The target is the Activator of Hsp90 ATPase homologue 1/2-like C-terminal domain-containing protein from Pseudomonadota.

Target sequence: MNRIFDAPRERVWQAWSEADRIARWWGPKGCTIALHRFEFRPGGFFHYAMEFAGMPSMWGRFNYREIVERERIVWLNSFSNERCGIARAPFSEVCPLEIENVVTFSNAGDKTSVALHATPFGASVEEQRFFDELRPSLEQGYGGTLDQLAAFLHSA

Starting minibinder sequence: MTQEEQALRLAEAAIGPLVPPEDRELFLRLVREVYDEAEGEMDRGNFLYIMNAAFRRYKRIKAA

Modelled complex:
């Protein structure tokens, strides 16, 4: 998926790379992010709780794999326990344990082009099949998250 | 296919053996309830959240 943001690349990069910024826009529409850990480096973790009114927290994490300043971020996204341990989706044996995400940043004049791609990481045949069915819903969710990024950049 | 029908189909594919056959109708009803409650609070296309919330309600019911 690709989006153009009305902000310079450095400001868009900061929204992804700074703890107090990413926590304000990341996640499903309607949730708040409680930041628990943010180590923006290869091998580091972004560990968070997703909070929705009237529902128990849902824990997630990024495990950063590659960071090329202002150009690219690669991370493995999964559910998590409260201690940043990897966790499988509690409702499924076929949901992939980890999803690899690649985000790239480039100039579009004075604006920024952001491309985001997600694929299952180390998935079995069953997990890949389920991911293919999940993909439209996942892309709709990312669309909502990127709408929140656009709003954050506009207000900032 | 509607977003609700898609969500219910994905829910059946996802749960497998984690919800016994006698509880399948209960679980799918919980998925529908979470989906309906998500209007205006959460993107209704966010399947993973919906499933997690429905499953937590299911486990709470079974633990009671």
């Amino acid at each position: 998926m690709n989006r153009i943001f009305d902000a310079p690349r450095e400001r868009v990069w900061q929204a992804w790379s700074e703890a107090d910024r990413i926590a304000r826009w990341w996640g499903p529409k309607g949730c708040t992010i409680a930041l628990h850990r943010f180590e923006f480096r290869p091998g580091g973790f972004f560990h968070y709780a997703m909070e929705f009114a009237g529902m128990p927290s849902m824990w997630g994490r990024f495990n950063y794999r590659e960071i090329v300043e202002r150009e690219r971020i690669v991370w493995l996204n999964s559910f998590s326990n409260e201690r940043c341990g990897i966790a499988r989706a509690p409702f499924s044996e076929v949901c992939p344990l980890e999803i690899e995400n690649v985000v790239t940043f480039s100039n579009a004049g004075d604006k920024t082009s952001v491309a985001l791609h997600a694929t299952p990481f180390g998935a079995s045949v069953e997990e890949q099949r389920f991911f293919d069915e999940l993909r439209p819903s996942l892309e709709q969710g990312y669309g909502g998250t990127l709408d929140q990024l656009a709003a954050f950049l506009h207000s900032a | 296919m509607t977003q609700e029908e898609q969500a219910l189909r994905l829910a059946e594919a996802a749960i497998g053996p984690l919800v016994p056959p006698e509880d399948r109708e209960l679980f799918l009803r919980l998925v529908r309830e979470v989906y309906d409650e998500a209007e205006g609070e959460m993107d209704r296309g966010n399947f993973l959240y919906i499933m997690n919330a429905a499953f937590r309600r299911y486990k709470r019911i079974k633990a009671a």

All structures and binding effects described here are computed predictions, not laboratory measurements.

The first candidate puts valine in place of the binder's Phe55 and lysine in place of its Arg56, and predicted affinity falls. In the starting design, Phe55 rests against target Pro90 and Phe91, while Arg56 lies on target Pro56 and hydrogen-bonds to the backbone of target Ser57. The variant cannot be placed reliably, so loss of either interaction is only a possible cause.

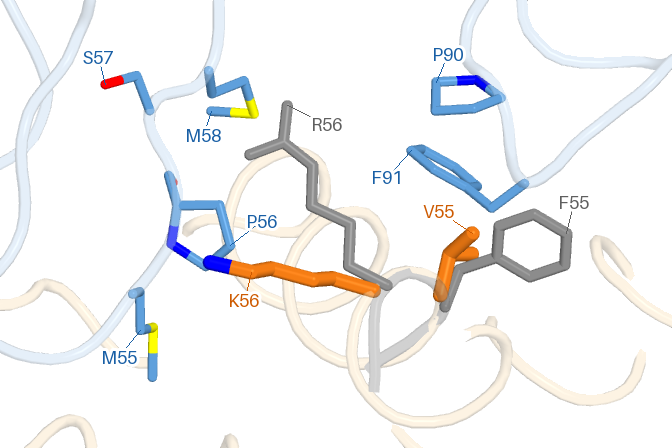
Valine in place of Phe55 and lysine in place of Arg56, overlaid on the earlier pose, with old side chains gray, new ones orange, and target residues including Pro56, Ser57, Pro90 and Phe91 blue. These views use one predicted model apiece and draw its polar contacts as dashes; the description keeps to bonds found in a majority of the models.

Glutamine in place of Ala14, with lysine in place of Met51, gives a large predicted loss against the starting design. Ala14 sits against target Phe130 and makes a backbone hydrogen bond to target Ser92, and Met51 meets target Phe91. The new contacts are uncertain, but polar side chains probably suit this aromatic surface poorly.

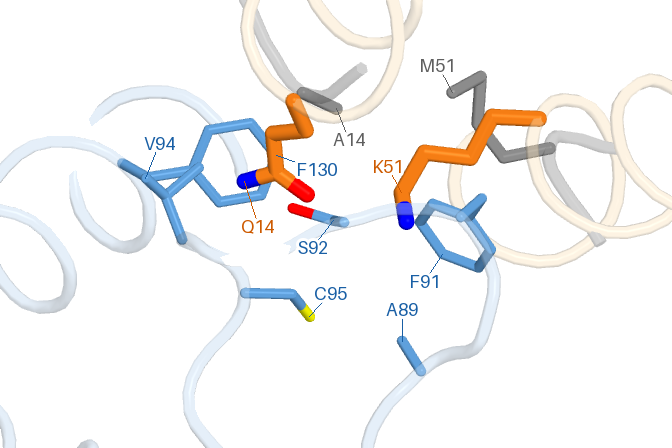
Glutamine in place of Ala14 and lysine in place of Met51, overlaid on the earlier pose near target Phe91, Ser92 and Phe130.

Histidine in place of Glu37 and glutamate in place of Tyr49 are together expected to hurt. Glu37 only grazes target Met55, whereas Tyr49 lies against target Phe52, Met55 and Met58. A carboxylate facing that hydrophobic patch could be costly, though there is no dependable model of the new complex to confirm it.

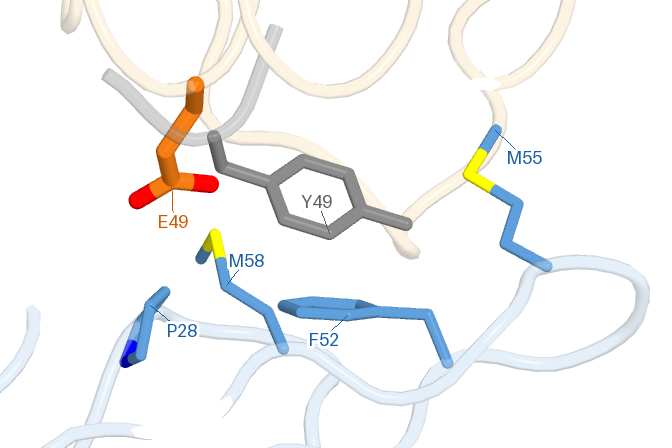
Glutamate in place of Tyr49, overlaid on the earlier pose beside target Phe52, Met55 and Met58.

With arginine in place of Gln6 and valine in place of Leu48, predicted affinity falls. Gln6 has no consistent partner, while Leu48 reaches target Phe91 and Leu134. Valine is shorter and less favorable in a helix, which may explain the result, but the variant's position on the target is unresolved.

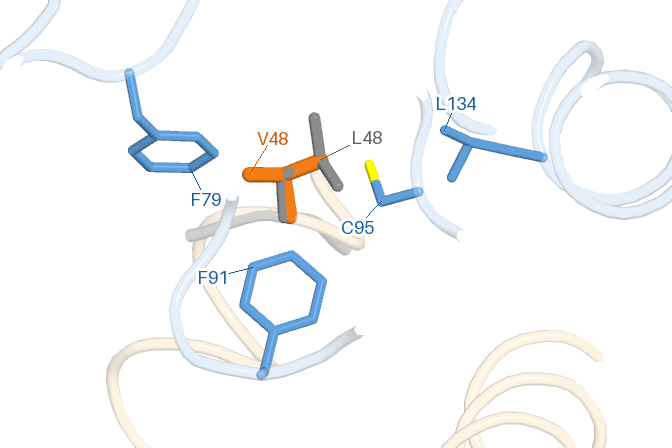
Valine in place of Leu48, near target Phe91 and Leu134.

Lysine in place of Leu10, a single mutation, is predicted to be deleterious. Leu10 lies against target Glu133, so a positive charge might seem attractive. No reliable pose shows where the lysine goes, but the result suggests that leucine's nonpolar bulk is worth more here than a possible charge pair.

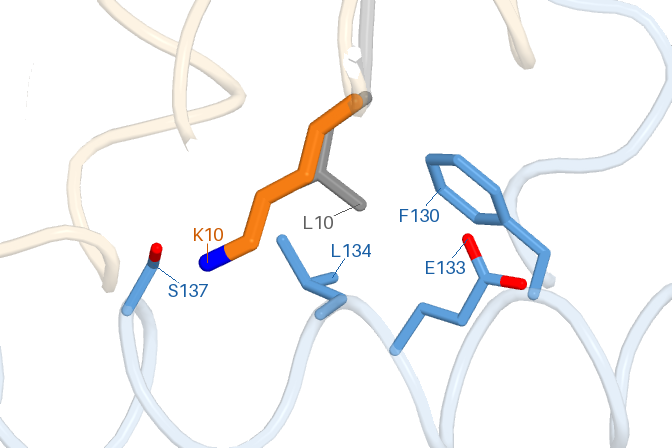
Lysine in place of Leu10, overlaid on the earlier pose near target Phe130, Glu133 and Leu134.

Asparagine in place of Phe55, paired with tryptophan in place of Arg57, brings a predicted loss. Arg57 only brushes target Met55, while Phe55 covers target Pro90 and Phe91. A small amide is probably a poor substitute for that ring, although the new arrangement is uncertain and the tryptophan may contribute.

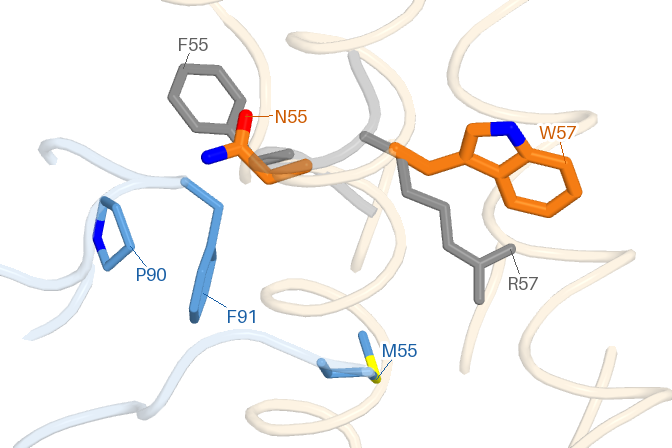
Asparagine in place of Phe55 and tryptophan in place of Arg57, with target Met55, Pro90 and Phe91.

The candidate with arginine in place of Ile15 and leucine in place of Phe55 is predicted to be neutral. Position 15 trades a light touch on target Phe91 for equally light ones on Glu93, Val94 and Glu126, and Leu55 only skims target Pro90 and Phe91. The binder shifts, gaining contacts from its first helix to target Phe130, Glu133 and Gln140 while losing others to Pro28, Gly30 and Leu134. These changes may cancel, and the starting sequence remains the best design so far.

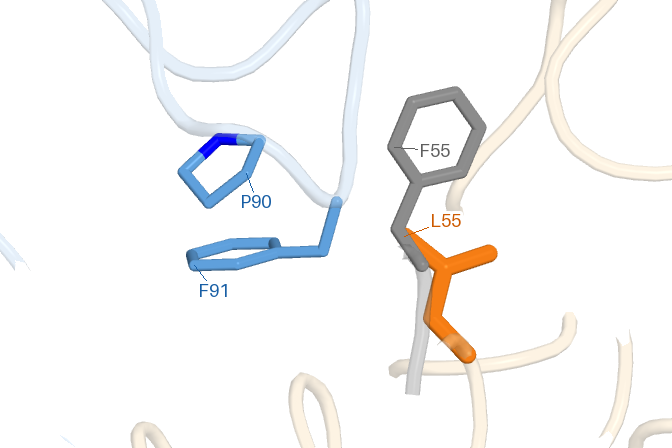
Leucine in place of Phe55, beside target Pro90 and Phe91.

Phenylalanine in place of Ala13 plus tryptophan in place of Phe55 is expected to hurt. Ala13 lies just within reach of target Val94, Phe130 and Glu133, and Phe55 already sits against target Pro90 and Phe91. Both mutations add bulk, so crowding is plausible, but the modelled pose is too uncertain to show it.

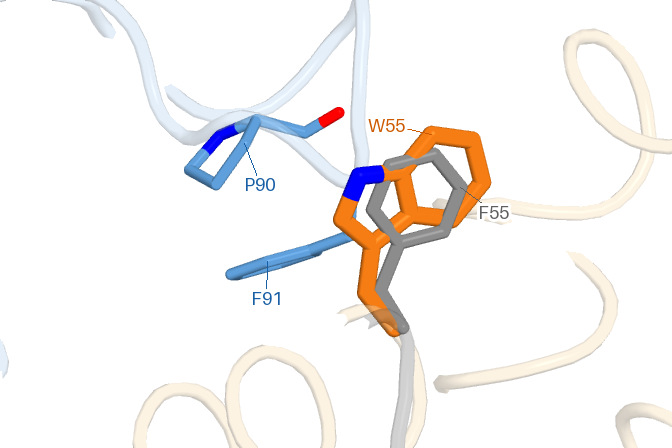
Tryptophan in place of Phe55, overlaid on the earlier pose beside target Pro90 and Phe91.

Tyrosine in place of Phe27 and isoleucine in place of Glu41 give a large predicted gain. Tyr27 lightly touches target Phe91, where Phe27 had no lasting contact. Position 41 exchanges a backbone hydrogen bond with target Gly30 for nonpolar contact with target Met55, a good chemical match for isoleucine. Elsewhere, binder Leu10, Ala14 and Gly45 engage target Phe130, Phe91 and Ser137 respectively, while binder Asn46 leaves target Pro28 and binder Phe47 leaves target Leu134. The benefit may come from this wider adjustment and cannot be assigned to one mutation. Both are carried forward.

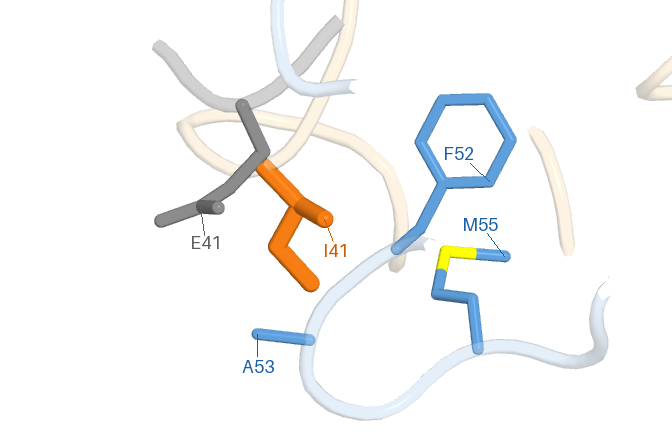
Isoleucine in place of Glu41, near target Phe52, Ala53 and Met55.

With lysine in place of Ala13, predicted affinity rises. Alanine made only marginal contact with target Val94, Phe130 and Glu133, whereas lysine lies along Glu133 and forms a salt bridge with it. That charge pair is the likely reason, and Lys13 joins the best design so far. The same residue was unfavorable at position 10, about one helical turn away, so placement matters.

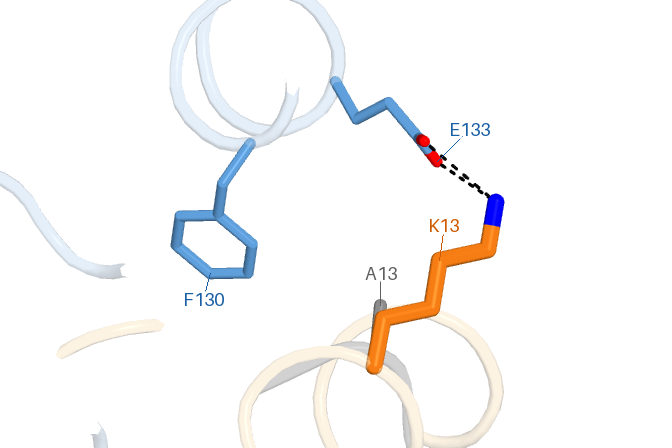
Lysine in place of Ala13, with target Phe130 and Glu133.

A candidate carrying phenylalanine in place of Ile15 and glutamate in place of Asp43 shows a predicted loss. Phe15 makes fuller contact with target Phe91. However, Asp43 lay against target Gln140, hydrogen-bonded to it and shared a backbone hydrogen bond with target Lys29, while Glu43 merely rests on Lys29. The longer side chain may upset the loop's geometry despite keeping its charge.

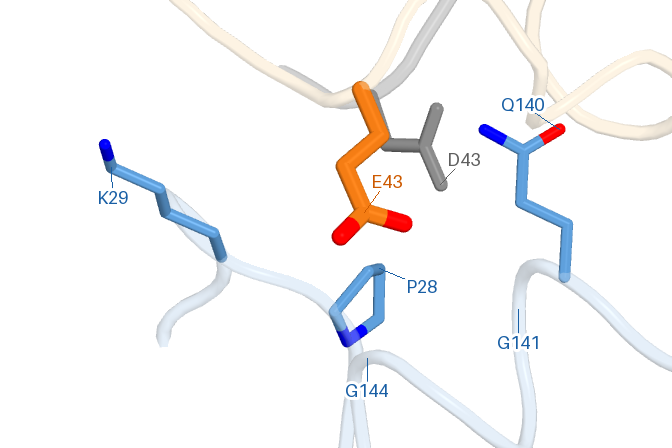
Glutamate in place of Asp43, near target Lys29 and Gln140.

Proline in place of Tyr49, together with histidine in place of Arg56, is predicted to be beneficial. Pro49 keeps contact with target Phe52 and Met58 but gives up Met55 and Pro56, including a hydrogen bond to the latter's backbone. His56 stays against target Pro56 without arginine's bond to target Ser57. Binder Ile15 settles onto target Phe91, binder Met42 takes over target Met55 from Ile41, and binder Gln3 loses its hydrogen bond to target Gln140. These contacts do not readily explain the gain, though proline may stabilize the first turn of the third helix. Both mutations enter the best design so far.

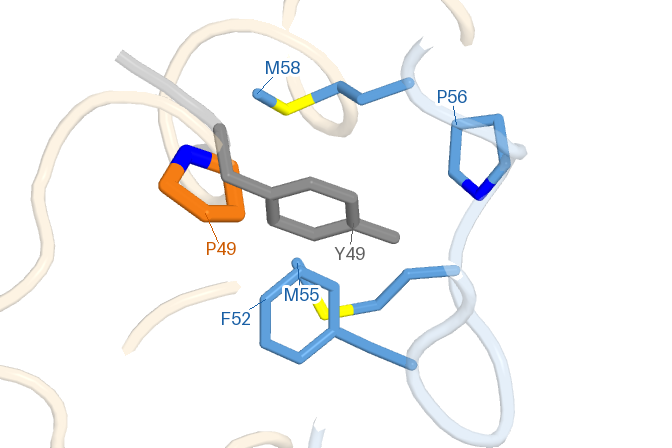
Proline in place of Tyr49, with target Phe52, Met55, Pro56 and Met58.

Asparagine in place of Leu10 and tyrosine in place of Phe47 are expected to hurt. Leu10 by now contacts target Phe130, Glu133 and Leu134, all of which asparagine scarcely reaches. Tyr47 preserves the interactions with target Ser137, so position 10 is the likelier cause, even though binder Lys13 adds contact with Phe130.

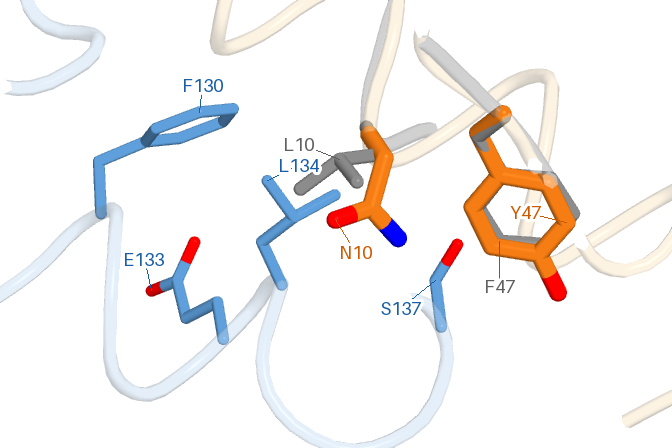
Asparagine in place of Leu10 and tyrosine in place of Phe47, with target Phe130, Glu133, Leu134 and Ser137.

Glutamine in place of Lys13 and valine in place of Ile41 leave predicted affinity about unchanged. Gln13 leans on target Phe130 and loses the salt bridge to target Glu133, but binder Arg9 forms one instead, which may compensate. Val41 sits against target Ala53, which Ile41 only grazed. Neither mutation is kept.

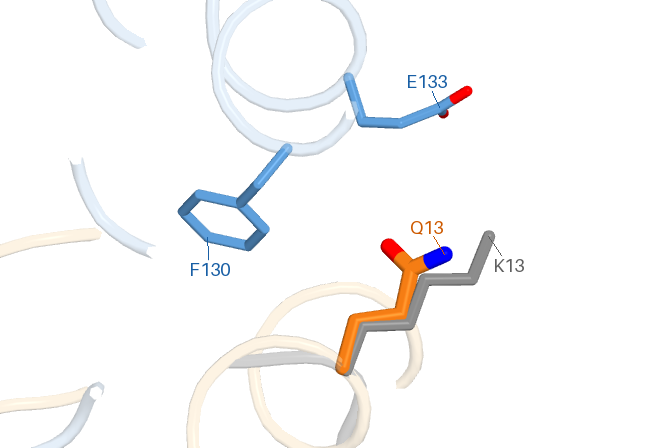
Glutamine in place of Lys13, beside target Phe130 and Glu133.

With valine in place of Leu10 and threonine in place of Gly45, predicted affinity falls. Val10 retains target Phe130 but not Glu133 or Leu134. Thr45 keeps the backbone hydrogen bond to target Ser137 and meets target Gln140, while binder Asp43 loses its hold on that glutamine. Either valine's shorter reach or the disturbed loop could be responsible.

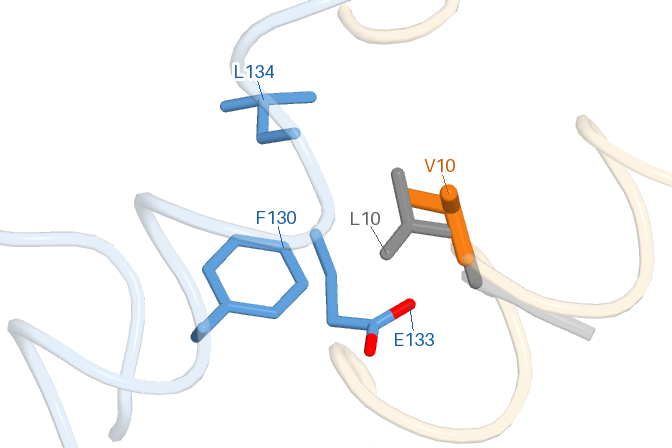
Valine in place of Leu10, with target Phe130, Glu133 and Leu134.

Serine in place of Asn46, combined with alanine in place of Asn52, is predicted to be deleterious. Ser46 firms up a faint contact with target Pro28. Binder Asn52 spanned target Met58 and Phe91, whereas alanine reaches only Phe91, from which binder Ile15 also withdraws. New contacts with target Glu93 and Ala53 apparently do not make up the difference.

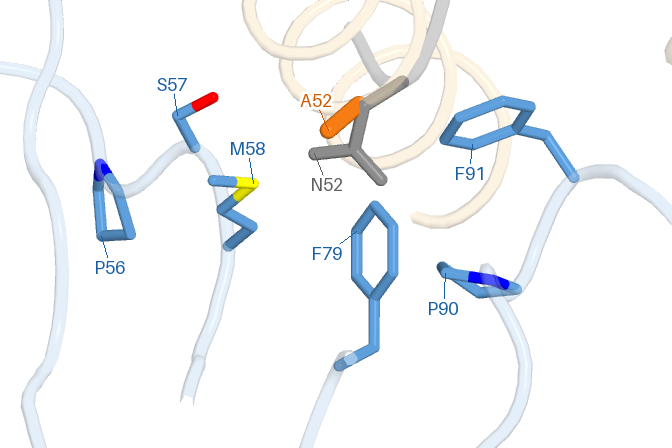
Alanine in place of Asn52, near target Met58, Phe79 and Phe91.

Aspartate in place of Ile15 and serine in place of Phe47 produce a large predicted loss. Asp15 hardly meets target Phe91, and Ser47 keeps the backbone hydrogen bond to target Ser137 but no longer nestles against it. Replacing hydrophobic side chains with small polar ones may weaken both the interface and the binder's core, outweighing a new salt bridge from binder Arg9 to target Glu133.

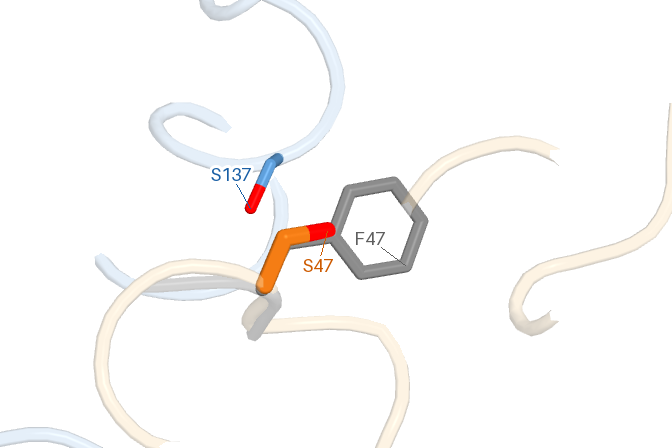
Serine in place of Phe47, beside target Ser137.

Histidine in place of Ala14 and phenylalanine in place of Ile50 are expected to hurt greatly. His14 stays on target Phe130 and hydrogen-bonds to target Glu133, but the backbone bond to target Ser92 disappears. Phe50 loses isoleucine's slight contact with target Met55. Binder Leu10, Ile15 and Phe47 also loosen from target Phe130, Phe91 and Ser137 respectively, suggesting that added bulk disturbs the close fit.

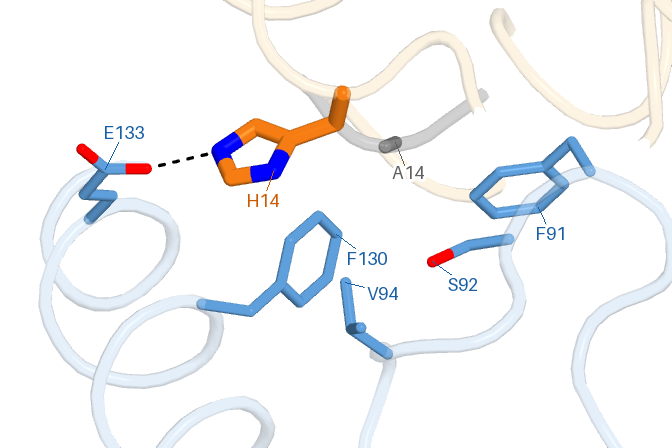
Histidine in place of Ala14, near target Ser92, Phe130 and Glu133.

With arginine in place of Leu10 and tyrosine in place of His56, predicted affinity falls sharply. Tyr56 still meets target Pro56, but Arg10 leaves target Phe130, Glu133 and Leu134 for Pro136. Although some contacts form elsewhere, binder Ala14 loses its bond to target Ser92, and binder Ile15 and Asp43 no longer lie against target Phe91 and Gln140. This fits a preference for leucine at position 10, without excluding a role for the tyrosine.

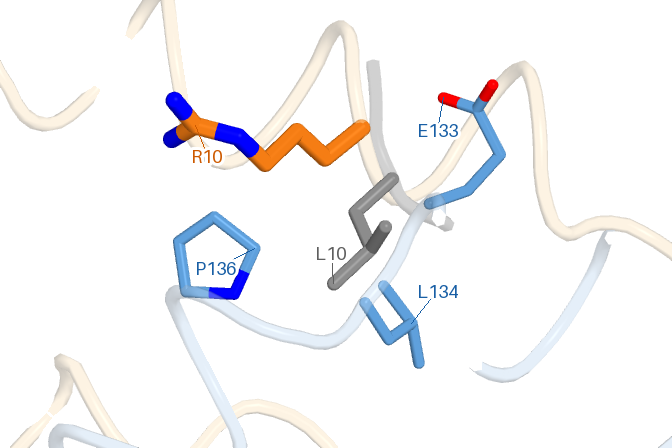
Arginine in place of Leu10, with the old binder overlaid on the new pose near target Glu133, Leu134 and Pro136.

The best design overall has lysine in place of Ala13, tyrosine in place of Phe27, isoleucine in place of Glu41, proline in place of Tyr49 and histidine in place of Arg56. It shows a large predicted gain over the start, and its interface is modelled with confidence.

Final sequence: MTQEEQALRLAEKAIGPLVPPEDRELYLRLVREVYDEAEGIMDRGNFLPIMNAAFHRYKRIKAA

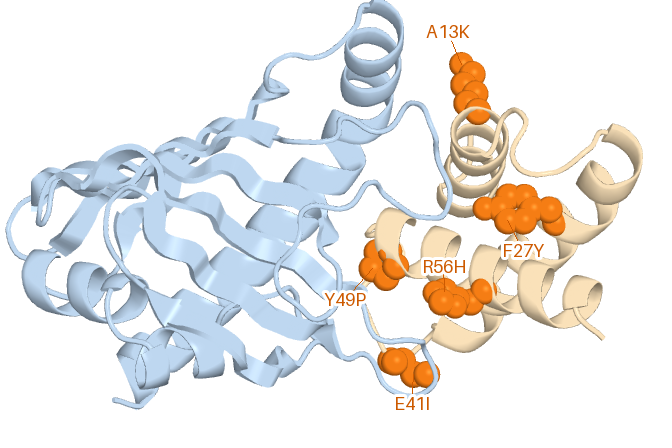
The final complex, with the target pale blue, the binder pale orange and side chains that differ from the start as orange spheres.

The predictions favor a binder that covers the target's hydrophobic surfaces with closely fitting side chains. Target Phe91 is surrounded by binder Ile15, Leu18, Leu48, Met51, Asn52 and Phe55, a mostly nonpolar group in which position 55 can also accept leucine in at least one setting. Around target Phe130 and Leu134, the preference is for leucine at binder position 10 and a small residue at 14. Target Phe52, Met55, Pro56 and Met58 are met by binder Met42, Pro49, Ala53 and His56. Pro49 and His56 are supported only as a pair, as are Tyr27 and Ile41.

The favored polar contacts are a salt bridge to target Glu133, from binder Lys13 or possibly Arg9, a hydrogen bond from binder Asp43 to target Gln140, and backbone hydrogen bonds from binder Ala14 to target Ser92 and from binder Gly45 and Phe47 to target Ser137. The predictions argue against shorter, polar or charged residues at binder position 10. Less certainly, because the mutations came in pairs, they also discourage added bulk at 14, smaller side chains at 47, 48 or 52, charges at 49 or 51, larger residues at 43 or 45, and valine, asparagine or tryptophan at 55.